Nanobody recognition of a fish pyrin domain

The nanobody covered a largely helical face of a pyrin domain-containing protein from Aplocheiloidei. On this surface, acidic side chains from helices and loops lay alongside an aromatic patch and several lysines and arginines. All structures and binding effects described here came from computer modelling, and none was measured.

Target sequence: MASEQLLKTLENMSNDDFETFKWFLEKPVVEDCKPIPKCHLEDAKRTKIVTKMIESYGDNLAVKVAIEVLRKQRLNDVAEKLKKAYEGE

Starting nanobody sequence: QVQLQESGGGLVQAGGSLRLSCAASGIIISSLAAAWYRQTPGKQRERIAIILRNGRILYVDSVKGRFTISRDDAKNTMYLQMNSLIPEDTAVYYCNLKELSYDGNISFWGRGTQVTVSS

The two are predicted to dock like this:
């Protein structure tokens, strides 16, 4: 469920927005949540990023991190769509 | 054949400035994401600045406010203006061009230019 919603979100991004997403994912965007090491993110494709996020954070936190990253890169409409899709499942 | 050539490195006093250039041939930089990396011996290469195709510019915190990435599409050249240099900026600086794709990224790398900041 989380992996499906995360992948759908990332697959609908432009390549530029996806690169920006990875850039912010390297930062601590959620308190007490360690960022994924950049060596796991650099040049990774969308499916690998979803897998790494679920492995690192589990379902609920991975979605929360994704929403915060999307807000920081100013994709607020995408962040709200992800939030509603995950919560209304 | 894609070739990237960095220039502008050298020895500079702390507080000084340098401007790095990266001239590209065999590829058009305006069609790619353009980035600067640096590496000190024994450490992993560090991404420090990027210009995306859509014009978004991103910096790591350690250089934000001091370094400025830019490009000149007519000259097919990317630049890094480095101000207020500190000894911790000492590194080999690499230019990098990224072909961003759905299936992953393909990178082209320059040979690097040494920047040494003396205290």
């Amino acid at each position: 469920m989380a992996s499906e919603q995360l992948l759908k979100t990332l697959e609908n991004m432009s390549n530029d927005d996806f690169e920006t997403f990875k850039w912010f994912l390297e930062k601590p965007v959620v308190e007490d949540c360690k960022p994924i090491p950049k060596c796991h993110l650099e040049d990774a494709k969308r499916t690998k990023i979803v897998t790494k996020m679920i492995e690192s954070y589990g379902d609920n936190l991975a979605v929360k991190v994704a929403i915060e990253v999307l807000r920081k890169q100013r994709l607020n409409d995408v962040a709200e769509k992800l939030k509603k899709a995950y919560e209304g499942e | 054949q894609v070739q990237l050539q960095e220039s502008g490195g050298g020895l500079v006093q702390a507080g000084g400035s340098l401007r790095l250039s990266c001239a590209a041939s065999g590829i058009i930089i305006s069609s790619l994401a353009a980035a600067w990396y640096r590496q000190t011996p024994g450490k992993q290469r560090e991404r420090i600045a990027i210009i995306l195709r859509n014009g978004r510019i991103l910096y790591v915190d350690s250089v934000k406010g001091r370094f400025t990435i830019s490009r000149d599409d007519a000259k097919n050249t990317m630049y890094l203006q480095m101000n207020s240099l500190i000894p911790e900026d000492t590194a080999v600086y690499y230019c990098n061009l990224k072909e961003l794709s759905y299936d992953g990224n393909i990178s082209f790398w320059g040979r690097g230019t040494q920047v040494t900041v003396s205290s």

Residues are numbered sequentially along each chain, without an antibody numbering scheme. At the outset, the binder's CDR2 lay across target Asp16, Glu19, Thr20, Trp23 and Phe24, while CDR3 reached target Glu11, Asn15, Glu19, Glu42 and Asp43. Framework residues added contacts with target Trp23, Glu26, Lys27 and Glu42. Each design was made by editing the current lead, initially the starting nanobody, and was compared with it.

1. Arg56Tyr in CDR2, with Leu100Ala and Asp103Tyr in CDR3, was predicted to impair binding severely. Arg56 had rested against target Thr20 and Gln73, hydrogen bonding to the latter's backbone. Leu100 had lain over target Asn15, Asp16 and Glu19, whereas Asp103 only grazed target Lys45. The variant could not be placed reliably, so its contacts were unknown and no single edit could be blamed. The starting nanobody remained the lead.

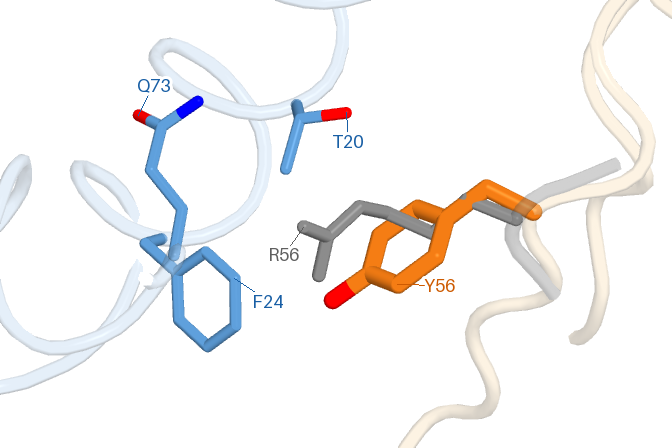
Arg56Tyr near target Thr20, Phe24 and Gln73, overlaid on the earlier pose, with the old side chain gray, the new one orange and target residues blue. In every panel, a dashed line is a polar contact in that particular model; the description keeps to bonds found in a majority of the models.

2. Arg53Asp and Leu58Ile in CDR2, plus Ser101Asp in CDR3, also greatly impaired predicted binding and were dropped. Leu58 had fitted against target Thr20, Trp23 and Phe24, a fit that isoleucine's different branching might disturb. Arg53 had lightly touched target Asp16, which could repel an aspartate, and Ser101 had brushed target Asn15 and Arg46. With no dependable model of the complex, these explanations stayed tentative.

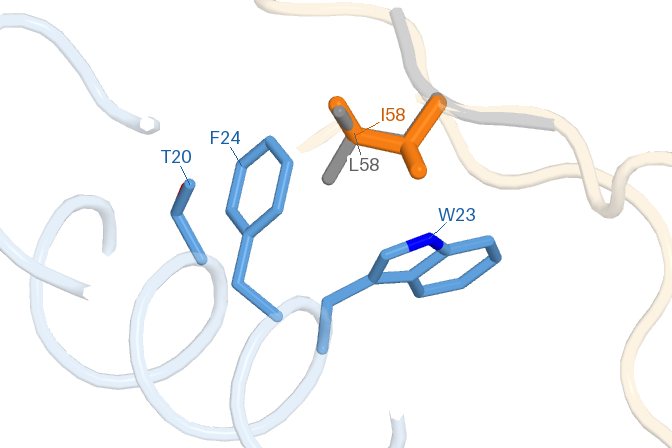
Leu58Ile, overlaid on the earlier pose, with target Thr20, Trp23 and Phe24.

3. Pairing Leu52Pro in CDR2 with Leu100Glu in CDR3 was predicted to impair binding heavily, and the lead was unchanged. Both leucines had lain against target Asp16 and Glu19. Glutamate would bring negative charge to this already acidic spot, and proline might distort CDR2. Either was a plausible cause, but the binding arrangement was too uncertain to inspect.

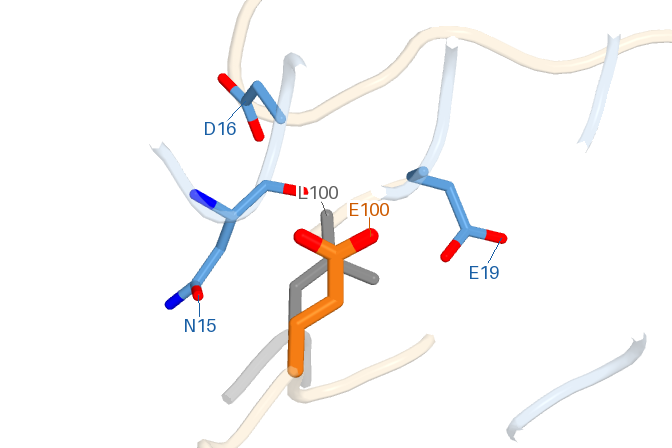
Leu100Glu, overlaid on the earlier pose, with target Asn15, Asp16 and Glu19.

4. Tyr102Arg, alone in CDR3, was predicted to improve binding and became the current lead. Tyrosine had hydrogen bonded to target Glu11 and leaned on both Glu11 and Arg46. Arginine formed a salt bridge with Glu11 and a hydrogen bond to its backbone, while still lying against Arg46. These interactions apparently outweighed the nearby like charge and the loss of contact between binder Leu100 and target Asp16.

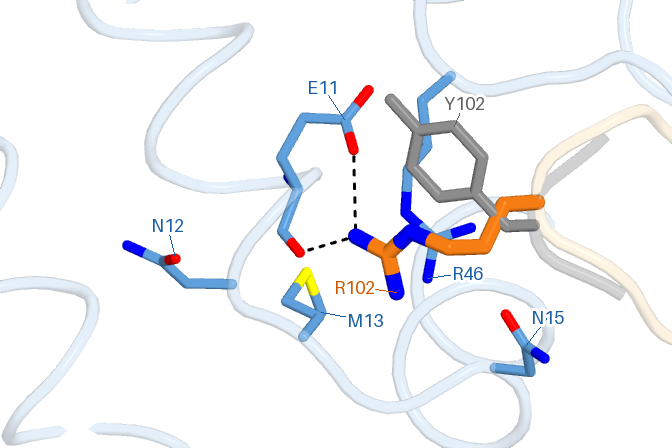
Tyr102Arg with target Glu11, Asn12, Met13, Asn15 and Arg46.

5. Tyr59Leu in CDR2 and Asn105His in CDR3 together impaired predicted binding, so neither was kept. Position 59 only skimmed target Trp23 with either side chain. Asn105 had hydrogen bonded to both target Glu19 and Asp43, but histidine held only Asp43. Losing that bridge was the likelier cause, despite an added hydrogen bond from binder Asn54 to target Asp16.

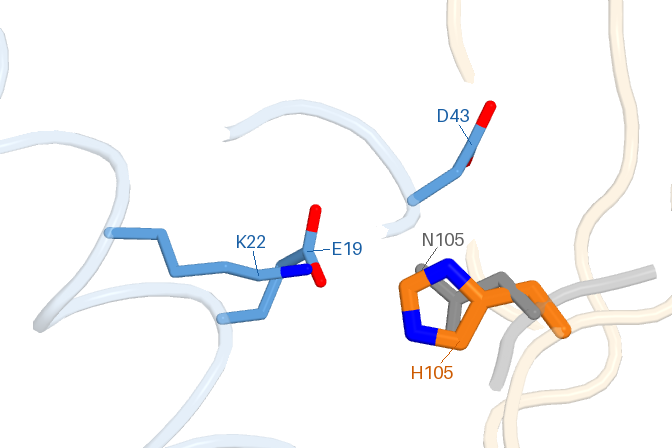
Asn105His with target Glu19, Lys22 and Asp43.

6. With Ile28Thr in CDR1 and Ile57Gln in CDR2, binding was predicted to improve, and both edits were carried forward. Each exchanged a hydrophobic side chain for a polar one, but neither position touched the target consistently before or after. The contacts therefore did not explain the gain.

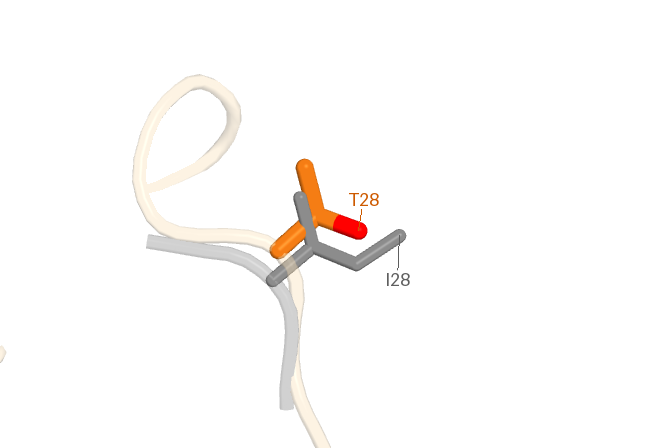
Ile28Thr, with no target residue close enough to be drawn.

7. Arg53Lys in CDR2, combined with Asn105His, was predicted to impair binding and was set aside. Lys53 made a backbone hydrogen bond with target Asp16, which arginine had only grazed, and binder Arg47 gained a salt bridge to target Glu19. However, His105 again bonded to target Asp43 without Glu19, and binder Lys98 lost its salt bridge to Asp43. The recurrence cast suspicion on histidine, although it was never tested alone.

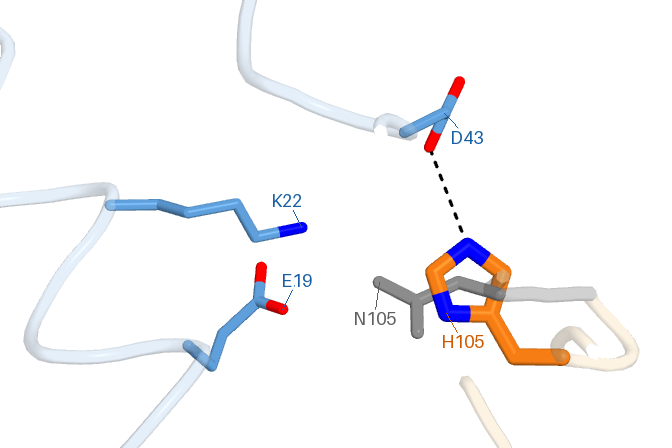
Asn105His beside target Glu19, Lys22 and Asp43.

8. Leu100Ala by itself left predicted binding essentially unchanged, and the lead kept leucine. Alanine still touched target Asn15 but lost the backbone hydrogen bond there and the contact with target Glu19. Binder Arg56 also let go of target Thr20 and Gln73, while binder Arg53 gained a backbone hydrogen bond with target Asp16. A large side chain at position 100 thus seemed dispensable, suggesting that design 1 had suffered from its other edits or from the combination.

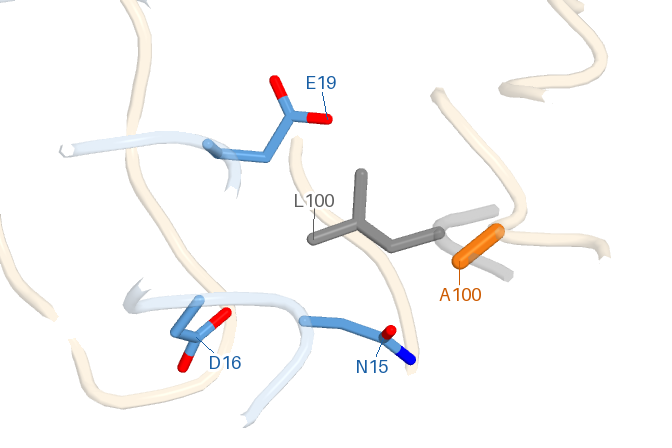
Leu100Ala with target Asn15, Asp16 and Glu19.

9. Ser30Arg in CDR1 made no appreciable difference to predicted binding and was not adopted. Neither serine nor arginine made a lasting contact with the target. Added positive charge seemed to offer little without an acidic partner in reach.

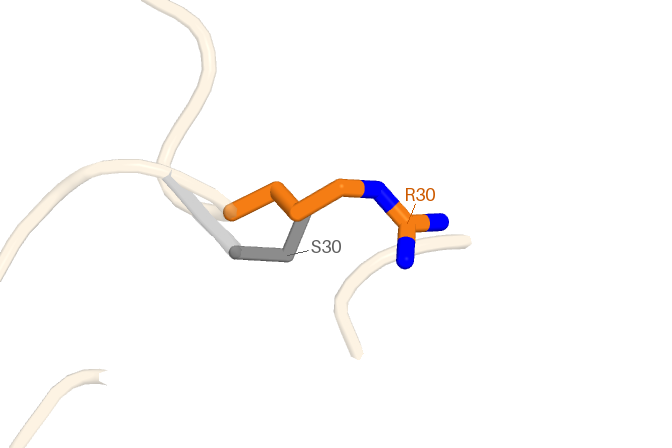
Ser30Arg, with no target residue near enough to be shown.

10. The CDR3 edits Ser101Gly, Arg102Lys and Asn105Ser were predicted to impair binding sharply and were discarded. Gly101 brushed target Asn15 and Arg46 as serine had. Lys102, though still positive, lost arginine's hydrogen bond to the backbone of target Glu11, and the short Ser105 held neither target Glu19 nor Asp43. A new salt bridge from binder Arg47 to Glu19 did not compensate. The loop appeared to have lost its anchors, though the edits' separate effects were unresolved.

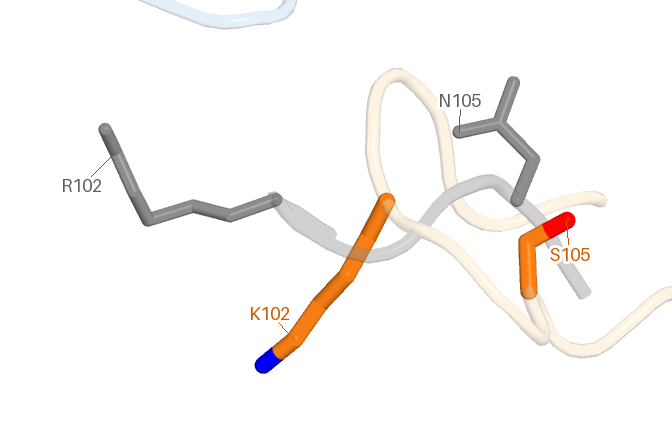
Arg102Lys and Asn105Ser, with the old binder overlaid on the new pose and no target residue close enough to be drawn.

11. Arg56Phe in CDR2 with Asn105Leu in CDR3 strongly impaired predicted binding, leaving the lead in place. Phenylalanine removed a like charge near target Arg74, but its side chain could not hydrogen bond to the backbone of target Gln73. Leucine likewise could not bond to target Glu19 and Asp43. No trustworthy arrangement emerged to show which change mattered more.

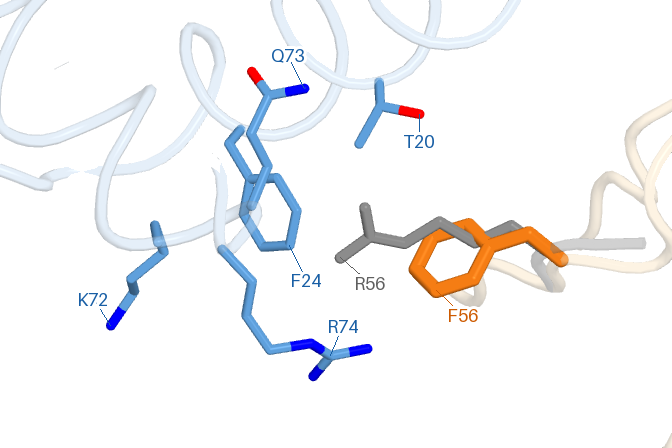
Arg56Phe, overlaid on the earlier pose, with target Thr20, Phe24, Lys72, Gln73 and Arg74.

12. Asn105Leu on its own was predicted to impair binding severely and was rejected. Again the binder could not be positioned with confidence. Leucine resembles asparagine in size but lacks its amide, so the likely cause was a nonpolar group replacing the hydrogen bond donor between target Glu19 and Asp43. This edit was enough to account for design 11, leaving the effect of Arg56Phe unknown.

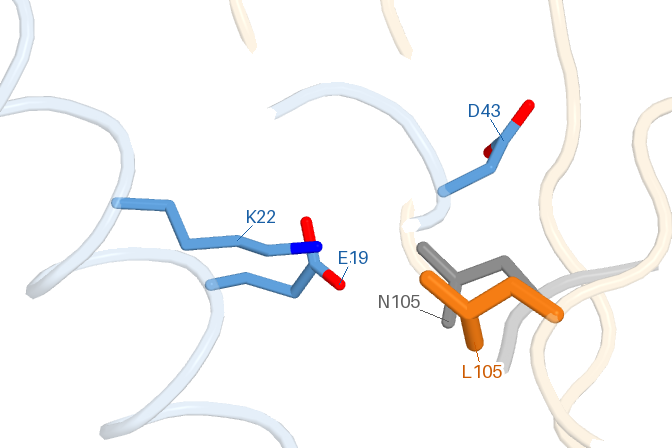
Asn105Leu with target Glu19, Lys22 and Asp43.

13. Predicted binding was impaired by Asn54Tyr in CDR2 together with Arg102His in CDR3, and neither was retained. Tyr54 preserved asparagine's packing and backbone hydrogen bond with target Asp16, and binder Arg53 added a backbone bond there. His102 lay against target Glu11 and Arg46 but lacked arginine's bond to the Glu11 backbone. That loss seemed the more probable cause.

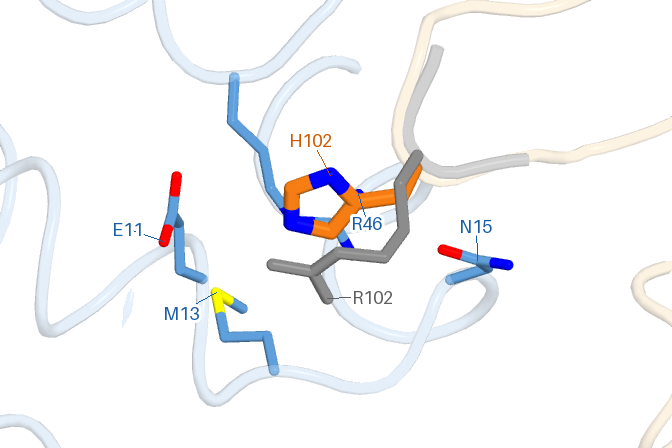
Arg102His with target Glu11, Met13, Asn15 and Arg46.

14. Glu99Arg and Ser107Asn, both in CDR3, were predicted to improve binding and gave a new lead. Serine had scarcely reached target Asp43, whereas the longer asparagine hydrogen bonded to it. Position 99 had no persistent target contact in either form, although its charge reversal might have suited the acidic surface from a distance. The new bond was the more visible explanation, but neither edit was isolated.

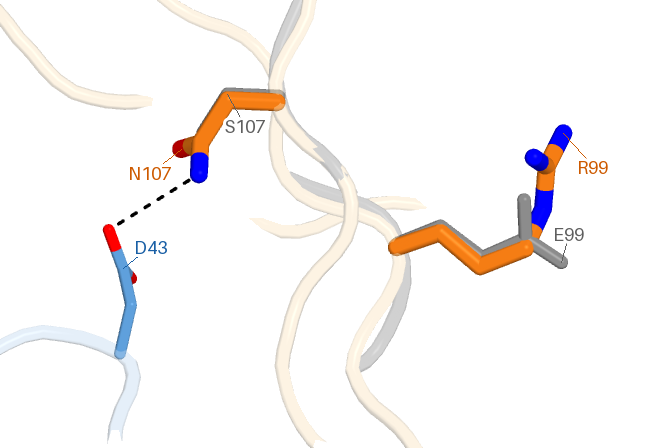
Ser107Asn and Glu99Arg, with target Asp43.

15. Asn54Arg in CDR2 and Lys98Ser in CDR3 drastically impaired predicted binding and were not carried forward. Asn54 had sat against target Asp16 with a backbone hydrogen bond, and Lys98 had formed a salt bridge with target Asp43. Serine could not supply that charge, while arginine might have crowded position 54, although tyrosine had been accommodated there. The modelled complex was too uncertain to separate these possibilities.

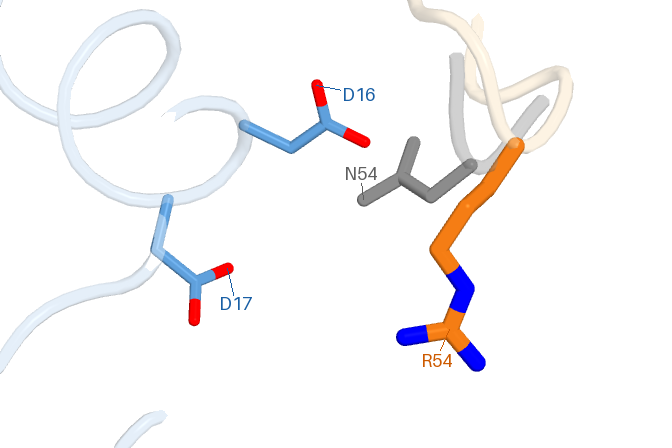
Asn54Arg, overlaid on the earlier pose, with target Asp16 and Asp17.

16. Leu32Asn in CDR1, Tyr59Phe in CDR2 and Asp103Glu in CDR3 improved predicted binding, and all were kept. Position 32 still made no regular target contact, while positions 59 and 103 continued to graze target Trp23 and Lys45, respectively. Elsewhere, binder Lys98 regained a salt bridge with target Glu42 that the starting nanobody had made. The benefit may therefore have been indirect and could not be assigned to one edit.

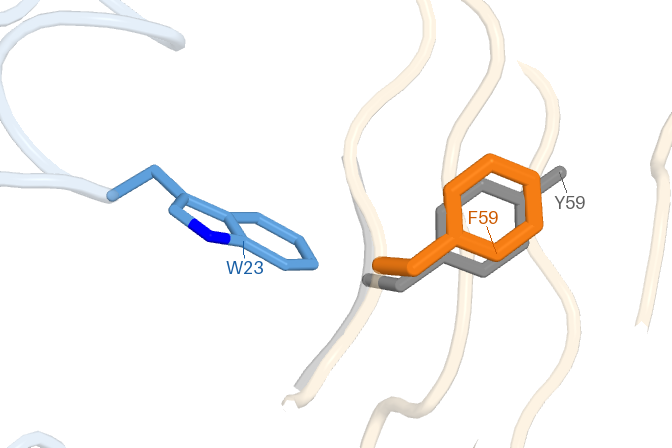
Tyr59Phe with target Trp23.

Design 16 was the best overall, with a confidently modelled interface and a large predicted improvement in binding over the start. It carried Ile28Thr, Leu32Asn, Ile57Gln, Tyr59Phe, Glu99Arg, Tyr102Arg, Asp103Glu and Ser107Asn.

Final nanobody sequence: QVQLQESGGGLVQAGGSLRLSCAASGITISSNAAAWYRQTPGKQRERIAIILRNGRQLFVDSVKGRFTISRDDAKNTMYLQMNSLIPEDTAVYYCNLKRLSREGNINFWGRGTQVTVSS

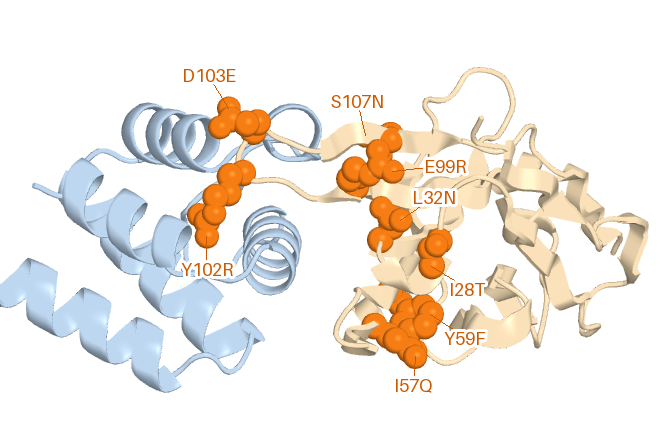
The whole final complex, with the target pale blue, the binder pale orange and side chains that differ from the start as orange spheres.

The predictions favored hydrogen bond donors and positive charges placed directly against the target's acidic residues. The clearest preferences were binder Asn105, bridging target Glu19 and Asp43, and binder Arg102, whose bond to the backbone of target Glu11 persisted in the final model although its salt bridge did not. Binder Lys98 paired with target Glu42 and Asp43, supported by Tyr37 at the former and Asn107 at the latter. Binder Arg53 and Asn54 engaged target Asp16, and Arg47 paired with target Glu26.

The aromatic patch was matched by nonpolar packing, with binder Ile50, Leu58, Val60 and Arg47 against target Trp23, and Leu58 also covering target Thr20 and Phe24. Binder Leu52 lay over target Asp16 and Glu19, and Arg56 met target Gln73, though neither was tested alone. Position 100 tolerated alanine as well as leucine.

The predictions argued most firmly against a nonpolar leucine at position 105. On the weaker evidence of combined edits, they also disfavored histidine or serine there, lysine or histidine at 102, loss of the positive charge at 98, proline at 52, and acidic side chains at 53 or 100, facing the target's own carboxylates.